# Mutating a minibinder against an Arthrobacter YgjP-like protein

The target was a YgjP-like metallopeptidase domain-containing protein from Arthrobacter.

Target sequence: MTMRLYRRSMAARTAPRPKTIGRGTPGPPGDSVSVHTLSNGEAVVVRRTTRRKSGLSAFWENGQAVIAVPARLSLEDEGYWVPLMVAKLEQKARANKGRRQLPASNAALMERATFLSAKFLGSRAVPESVRWVTNQNTRWGSATPARKSIRISHHVQGMPEWVLDYVLLHELSHLIHPDHSPAFWAEMDGYPQLERAKAFLEGAAFAAARDFSGANDADDIDSE

Starting minibinder: MDLIDFLLSRDFDYQGLPDEDLKEIFEDVKKNFSREEIEASRDDFIEEFGSDAYDSLYSYLFQ

Predicted complex (target, then binder):
């Protein structure tokens, strides 16, 4: 929904502004920031700018919903549009939940690996490097325990975050247990998405085998 | 017209527009603004549209 439709719809649907003028806290003239309380009690930041003549934008800022609006937007119009914009923002966030952006850089990947080691392995796996690699097409990940290094195939990019977390945990566990012993698998029992992630990778490998060789990597995704 | 006013005139809303509309707008930005202008606008851009939008635009154009 665009601001033009909003303005025309509000003008066409609302006869003279009723006695609700002055209810709530009006923004000052000029640029300002205020809090809008939704009917469910949730707080939403409303950012008013004078350079914005029309149109609304919704975005997340440090986990907080922010709705950017024209400074001239009336409090009545704010009360109408802010809840609709928040609902759209939240609906998009729910739709993207299984598509959370994976760490883009090696530094972000290392940070994720360190977090997973602390959460699931008691920080006993301490890699010296964790990197995305483009020359690894037969395995989802690999570890070199002697060098404390982990490599994750770029083919994992675009997979759900819980799949990347599984691959990272798998390779982190190899820094502790070099083979697929019962002790290795015991380290991973605490990961709630374990069977889901394994099934996903088996499916991905099966699909790749019908079009290209590589199916065996899903059944043996880390070390030989 | 600076980058922010340019985007406002196109009803830019990163989270609210389809990917096809976003791509069209990003191509128009590429044709009309230099790297230096886009980088100089960063703080104002983020105030109006959020950091995810800026990072997406920057990545689309320069990475």
């Amino acid at each position: 929904m665009t601001m033009r439709l909003y303005r025309r719809s509000m003008a066409a649907r609302t006869a003279p502004r009723p006695k609700t003028i002055g209810r709530g806290t009006p923004g000052p003239p000029g640029d300002s920031v205020s809090v809008h309380t939704l009917s469910n009690g949730e707080a939403v930041v409303v950012r008013r700018t004078t350079r914005r003549k029309s149109g609304l934008s919704a975005f997340w800022e440090n986990g907080q919903a922010v709705i950017a609006v024209p400074a001239r937007l009336s409090l009545e119009d704010e009360g109408y549009w802010v809840p609709l914009m928040v609902a759209k923002l939240e609906q998009k966030a729910r739709a993207n939940k299984g598509r959370r952006q994976l760490p883009a850089s090696n530094a972000a990947l290392m940070e994720r690996a360190t977090f997973l080691s602390a959460k699931f392995l008691g920080s006993r796996a301490v890699p010296e490097s964790v990197r995305w690699v483009t020359n690894q097409n037969t395995r989802w990940g690999s570890a070199t325990p002697a060098r404390k290094s982990i490599r994750i195939s770029h083919h994992v990019q675009g997979m759900p975050e819980w799949v990347l977390d599984y691959v990272l945990l798998h390779e982190l566990s190899h820094l502790i247990h070099p083979d697929h012993s019962p002790a290795f698998w015991a380290e991973m029992d605490g990961y709630p998405q374990l069977e889901r992630a394994k099934a996903f990778l088996e499916g991905a490998a099966f699909a790749a085998a019908r079009d290209f060789s590589g199916a065996n990597d899903a059944d043996d995704i880390d070390s030989e | 017209m600076d980058l922010i006013d340019f985007l406002l005139s196109r009803d830019f809303d990163y989270q609210g527009l389809p990917d096809e509309d976003l791509k069209e707008i990003f191509e128009d930005v590429k044709k009309n603004f230099s790297r230096e202008e886009i980088e100089a606008s960063r703080d104002d851009f983020i105030e109006e549209f959020g950091s995810d939008a800026y990072d997406s635009l920057y990545s689309y154009l320069f990475q």

Every structure and binding outcome here was predicted by a model, and none was measured at the bench.

1. The first round tried p.Asp13Gly. Binder Asp13, in a loop, lay against target Ser57 and hydrogen-bonded to the backbone of target Ala58. Following the mutation, the complex showed impaired predicted binding, so the starting sequence remained the working design. Glycine made no lasting contact, and the binder shifted, losing its backbone hydrogen bonds to target Ser57 and Lys92. The aspartate had probably pinned the loop to the target strand.

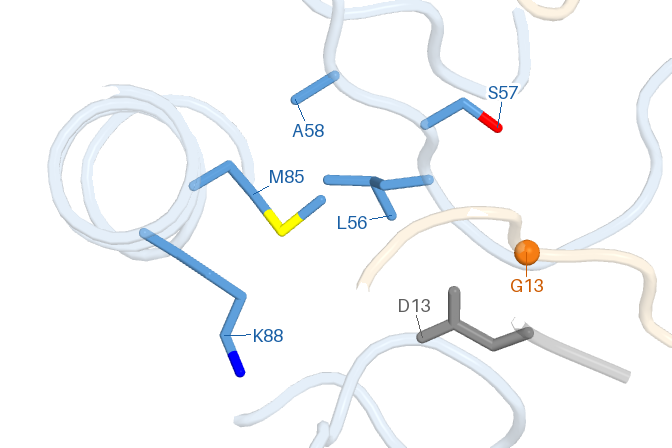
The p.Asp13Gly site, with the old side chain in gray, the new residue in orange and target residues including Ser57 and Ala58 in blue. These views use one predicted model apiece and draw its polar contacts as dashes; only those that persist from model to model count as bonds in the text.

2. Next came p.Leu8Arg + p.Asp44Glu. Binder Leu8, on helix 1, rested on target Arg51 and Arg52, while binder Asp44, on helix 3, formed a salt bridge with that same Arg51. If both mutations were applied, binding was predicted to drop sharply, and neither was kept. The model could not place the variant reliably. Repulsion from a third arginine was plausible, but could not be separated from the effect of the longer acid.

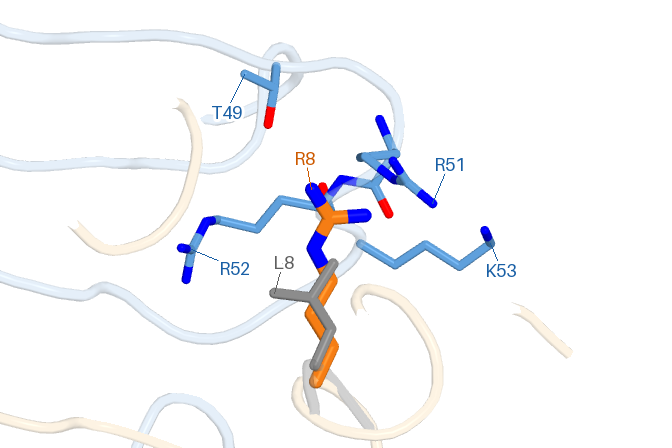
The p.Leu8Arg mutation laid onto the earlier pose, near target Arg51, Arg52 and Lys53.

3. This round paired p.Gln15Glu + p.Phe49Ile. Binder Gln15, in the loop, touched target Leu89 and hydrogen-bonded through its backbone to target Lys92; binder Phe49, on helix 3, only grazed target Arg52, Ser57 and Phe59. By the model's reckoning, the variant bound more weakly than the working design, and it was dropped. Binder Glu15 gained a salt bridge to target Lys92, but the loop let go of target Ser57 and Ala58. The new charge pair apparently could not cover the cost of one or both mutations.

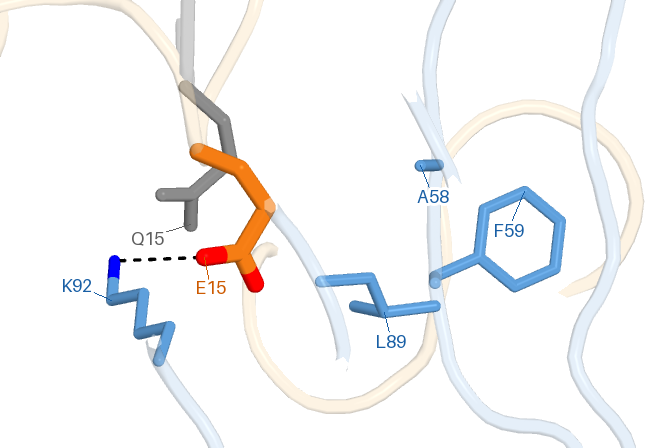
The p.Gln15Glu site with target Phe59, Leu89 and Lys92.

4. In p.Glu48Asn + p.Phe49Ile, the same peripheral phenylalanine changed along with its neighbour. Binder Glu48 had touched target Arg51, hydrogen-bonded to target Thr49, and held target Arg52 by a salt bridge and a backbone hydrogen bond. The predicted consequence was weakened binding, and the pair was discarded. Binder Asn48 kept only the backbone bond, and binder Gln15 displaced Asp13 at target Ala58. Asparagine may have been too short to reach target Thr49, although the isoleucine could also have been responsible.

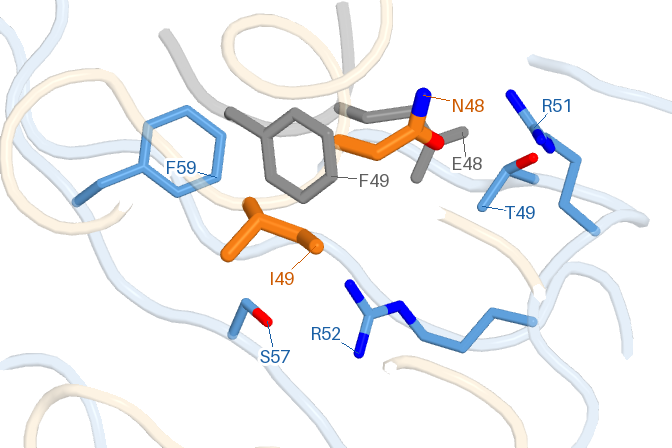
The p.Glu48Asn + p.Phe49Ile pair with target Thr49, Arg51, Arg52 and Phe59.

5. With p.Leu8Tyr + p.Gln15Phe, aromatic rings replaced the leucine on target Arg51 and Arg52 and the glutamine on target Leu89. Modelled engagement of the target waned steeply, leaving the working design as it was. Yet binder Tyr8 still lay on both arginines, binder Phe15 added target Phe59, and binder Asp11 gained a salt bridge to target Arg17. Only the packing of binder Glu48 on target Arg51 was lost, so the contacts did not explain so large a fall.

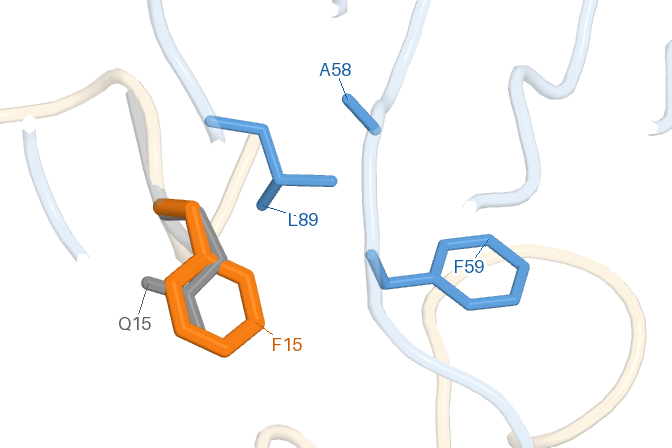
The p.Gln15Phe site with target Ala58, Phe59 and Leu89, the old binder laid onto the new pose.

6. Both mutations in p.Asp13Asn + p.Gly16Ala fell in the binder loop, where Asp13 held target Ser57 and Ala58 and the glycine brushed target Lys88. On the prediction, I counted this a loser for binding, and it was not retained. Binder Asn13 bonded to the backbone of target Leu56 instead, and binder Phe12 lost its backbone bond to target Ser57. A carboxylate perhaps suited this strand better than an amide, though the alanine may also have constrained the loop.

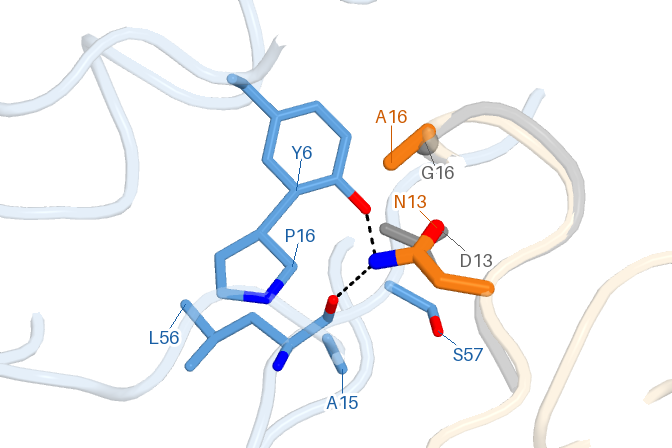
The p.Asp13Asn + p.Gly16Ala pair near target Leu56 and Ser57, with the old binder laid onto the new pose.

7. The next pair was p.Leu8Gln + p.Ile46Val. Binder Leu8 covered the two target arginines, whereas binder Ile46, on helix 3, only skimmed target Arg47 and Phe59. Following these mutations, computed binding was impaired, and both were left behind. Binder Gln8 found no stable partner, and binder Asp2 and Asp5 lost their salt bridges to target Arg51. A nonpolar side chain here may have helped position that arginine, though the valine was never tested alone.

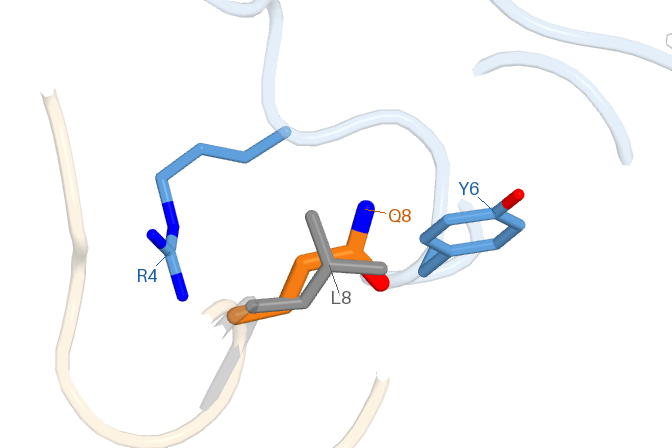
The p.Leu8Gln site with target Arg4 and Tyr6, the old binder laid onto the new pose.

8. The mutations p.Asp13Ser + p.Gln15Asp changed the loop residues that met target Ser57 and Ala58, and target Leu89 and Lys92, respectively. With both applied, binding was expected to go down, so the working design stood. Binder Ser13 hardly reached the target, and binder Asp15 took over the strand contacts while leaving target Leu89. One residue seemingly could not do the work of two.

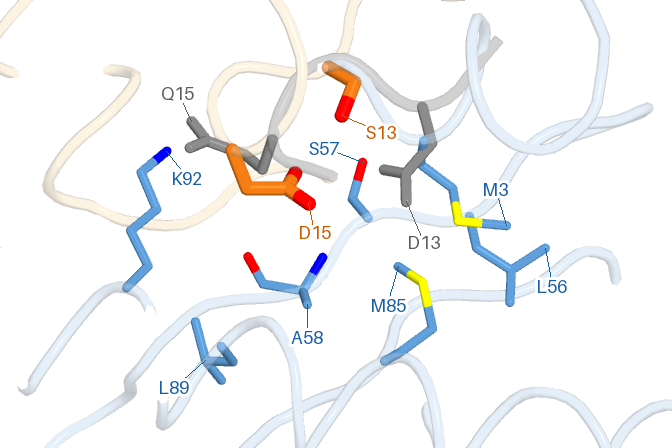
The p.Asp13Ser + p.Gln15Asp pair with target Ser57, Ala58, Leu89 and Lys92.

9. This round combined p.Gln15Phe + p.Glu48Gln. Binder Gln15 had met target Leu89 and Lys92, and binder Glu48 had met target Thr49, Arg51 and Arg52. By the model's reckoning, the variant was a stronger binder, and it became the working design. Binder Phe15 nestled among target Phe59, Trp60, Leu89 and Lys92. Binder Gln48 gave up the salt bridge but hydrogen-bonded to target Thr49 and Arg52. Better burial of a hydrophobic patch was a likely contributor, although either mutation could have supplied the gain.

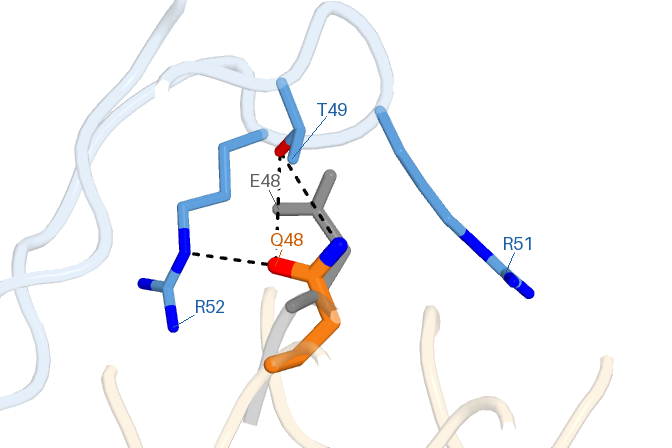
The p.Glu48Gln site with target Thr49, Arg51 and Arg52.

10. The single mutation p.Phe15Leu removed the ring lying among target Phe59, Trp60, Leu89 and Lys92. The computed consequence was roughly preserved binding, and the phenylalanine stayed. Binder Leu15 left the aromatics and settled against target Lys88, Leu89 and Lys92, while the loop released target Ser57 and Ala58. Hydrophobic bulk apparently sufficed here, and those strand contacts were not indispensable in every setting.

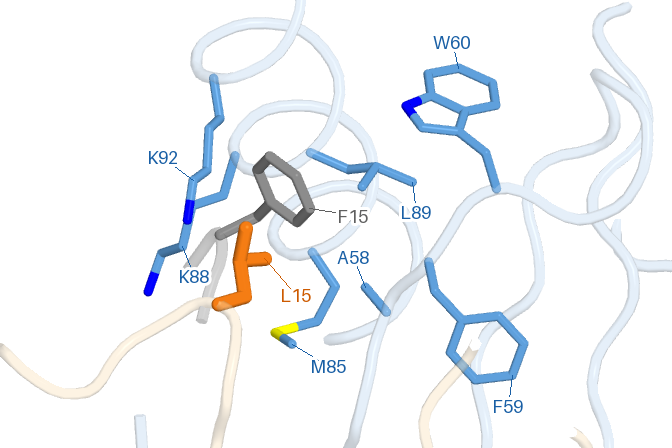
The p.Phe15Leu site with target Phe59, Trp60, Lys88, Leu89 and Lys92.

11. Then p.Leu8Phe replaced the helix 1 leucine that rested on target Arg51 and Arg52. Predicted engagement of the target intensified, and the mutation joined the working design. Binder Phe8 touched the same two arginines in a shifted pose, and its flat ring plausibly offered them a better surface to stack on. Tyrosine could have done likewise in round 5, so its hydroxyl or the different binder residue at position 48 may have mattered there.

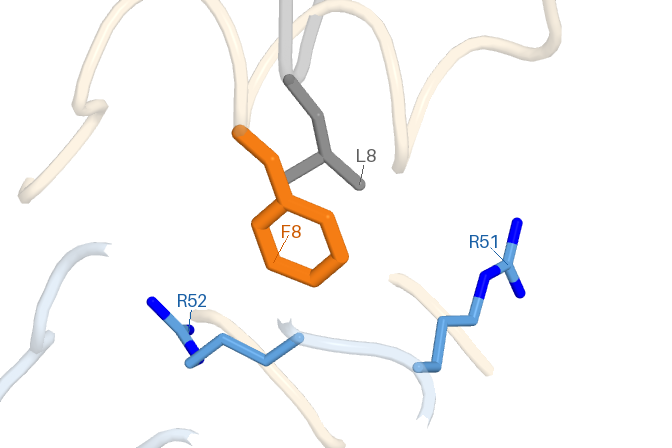
The p.Leu8Phe site with target Arg51 and Arg52.

12. With p.Phe49Asp, an acid replaced the binder ring that made only glancing contact with target Arg52, Ser57 and Phe59. I called this a heavy loser for predicted binding, and it was rejected. No trustworthy complex emerged to inspect. Since the phenylalanine touched so little of the target, I suspected that it supported the binder's own fold.

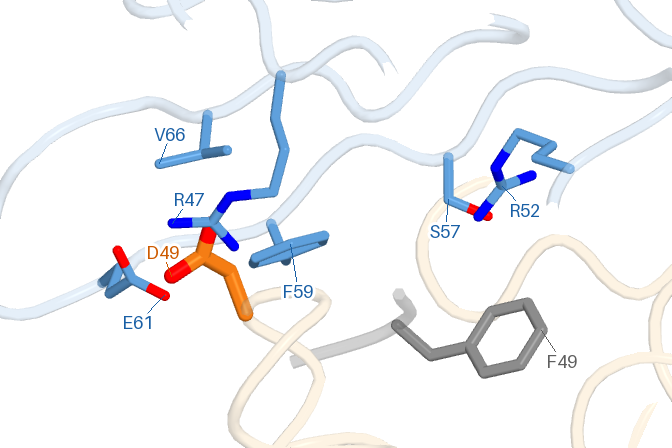
The p.Phe49Asp variant laid onto the earlier pose, near target Arg52, Ser57 and Phe59.

13. Also on helix 3, p.Glu47Pro changed a binder residue that hydrogen-bonded through its backbone to target Arg47. Following the mutation, the complex showed essentially unchanged predicted binding, and the glutamate was kept. Proline made the same bond despite a shift in pose, presumably because it needed only the main-chain carbonyl.

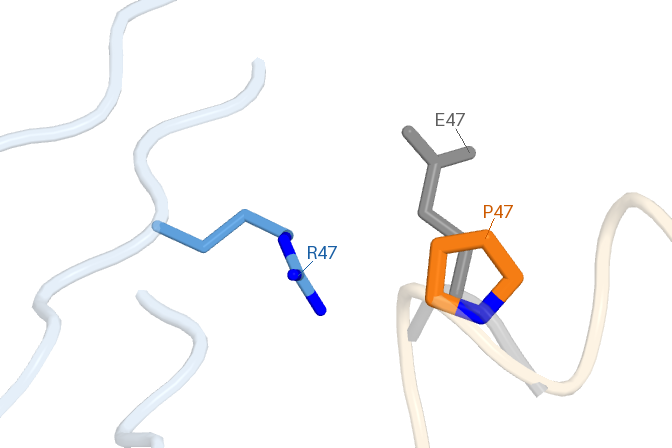
The p.Glu47Pro site with target Arg47, the old binder laid onto the new pose.

14. The mutation p.Phe49His put a smaller, polar ring at the binder position bordering target Arg52, Ser57 and Phe59. If it was applied, binding was predicted to fall a long way, so it too was dropped. Again the model found no dependable placement. Both pairs containing isoleucine here had suffered less, which fitted a need for hydrophobic bulk, though on an earlier background.

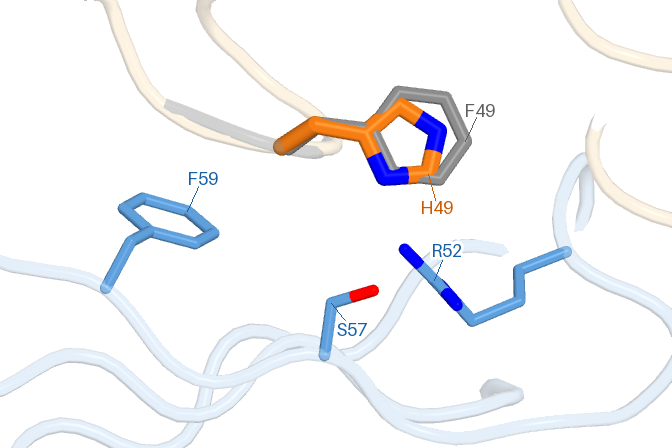
The p.Phe49His variant laid onto the earlier pose, with target Arg52, Ser57 and Phe59.

15. The pair p.Phe15Gln + p.Gln48Glu restored two starting residues while keeping binder Phe8. Binder Phe15 had lain on target Phe59, Trp60 and Leu89, and binder Gln48 had bonded to target Thr49 and Arg52. The model reckoned this a weaker binder than the working design, which was retained. Binder Glu48 recovered its salt bridge, but binder Gln15 lost both aromatic contacts. The round 9 pair thus appeared to help with either leucine or phenylalanine at binder position 8.

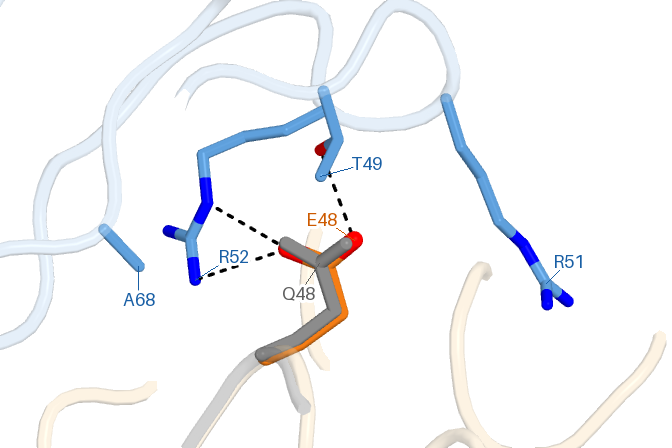
The p.Gln48Glu site with target Thr49, Arg51 and Arg52.

The best design carried p.Leu8Phe + p.Gln15Phe + p.Glu48Gln. It had a confidently modelled interface and was predicted to bind far better than the start.

Final minibinder: MDLIDFLFSRDFDYFGLPDEDLKEIFEDVKKNFSREEIEASRDDFIEQFGSDAYDSLYSYLFQ

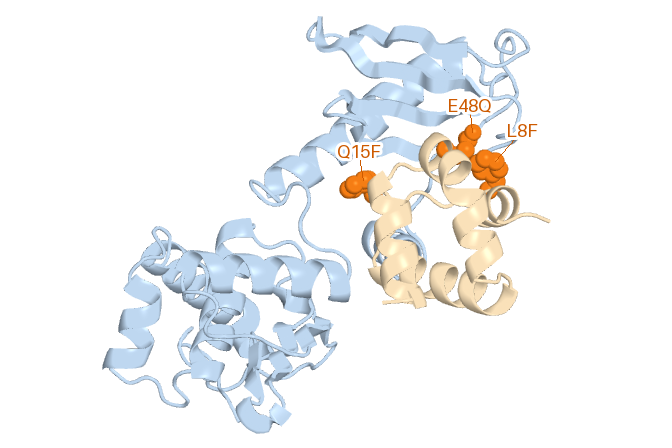
The final complex, with the target in pale blue, the binder in pale orange and the mutated side chains as orange spheres.

The predictions favored a binder that held two areas of the target. Around target Arg51 and Arg52, they preferred phenylalanine at binder position 8, with binder Ile4 against Arg51 and binder Asp2, Asp5 and Asp44 forming salt bridges to it. Binder position 48 seemed to need enough length to hydrogen-bond to target Thr49, but no charge. At the patch formed by target Phe59, Trp60 and Leu89, they favored a hydrophobic residue at binder position 15, with phenylalanine and leucine about equal alongside binder Gln48.

Elsewhere on the binder, they favored keeping Asp13 against the target strand and Phe49 on helix 3, while position 47 tolerated even proline. The clearest things to avoid were a polar residue at binder position 49 and glycine at 13. Arginine, glutamine or tyrosine at 8, acids at 15 and asparagine at 48 also fared poorly in the predictions, though each was tested only with a second mutation.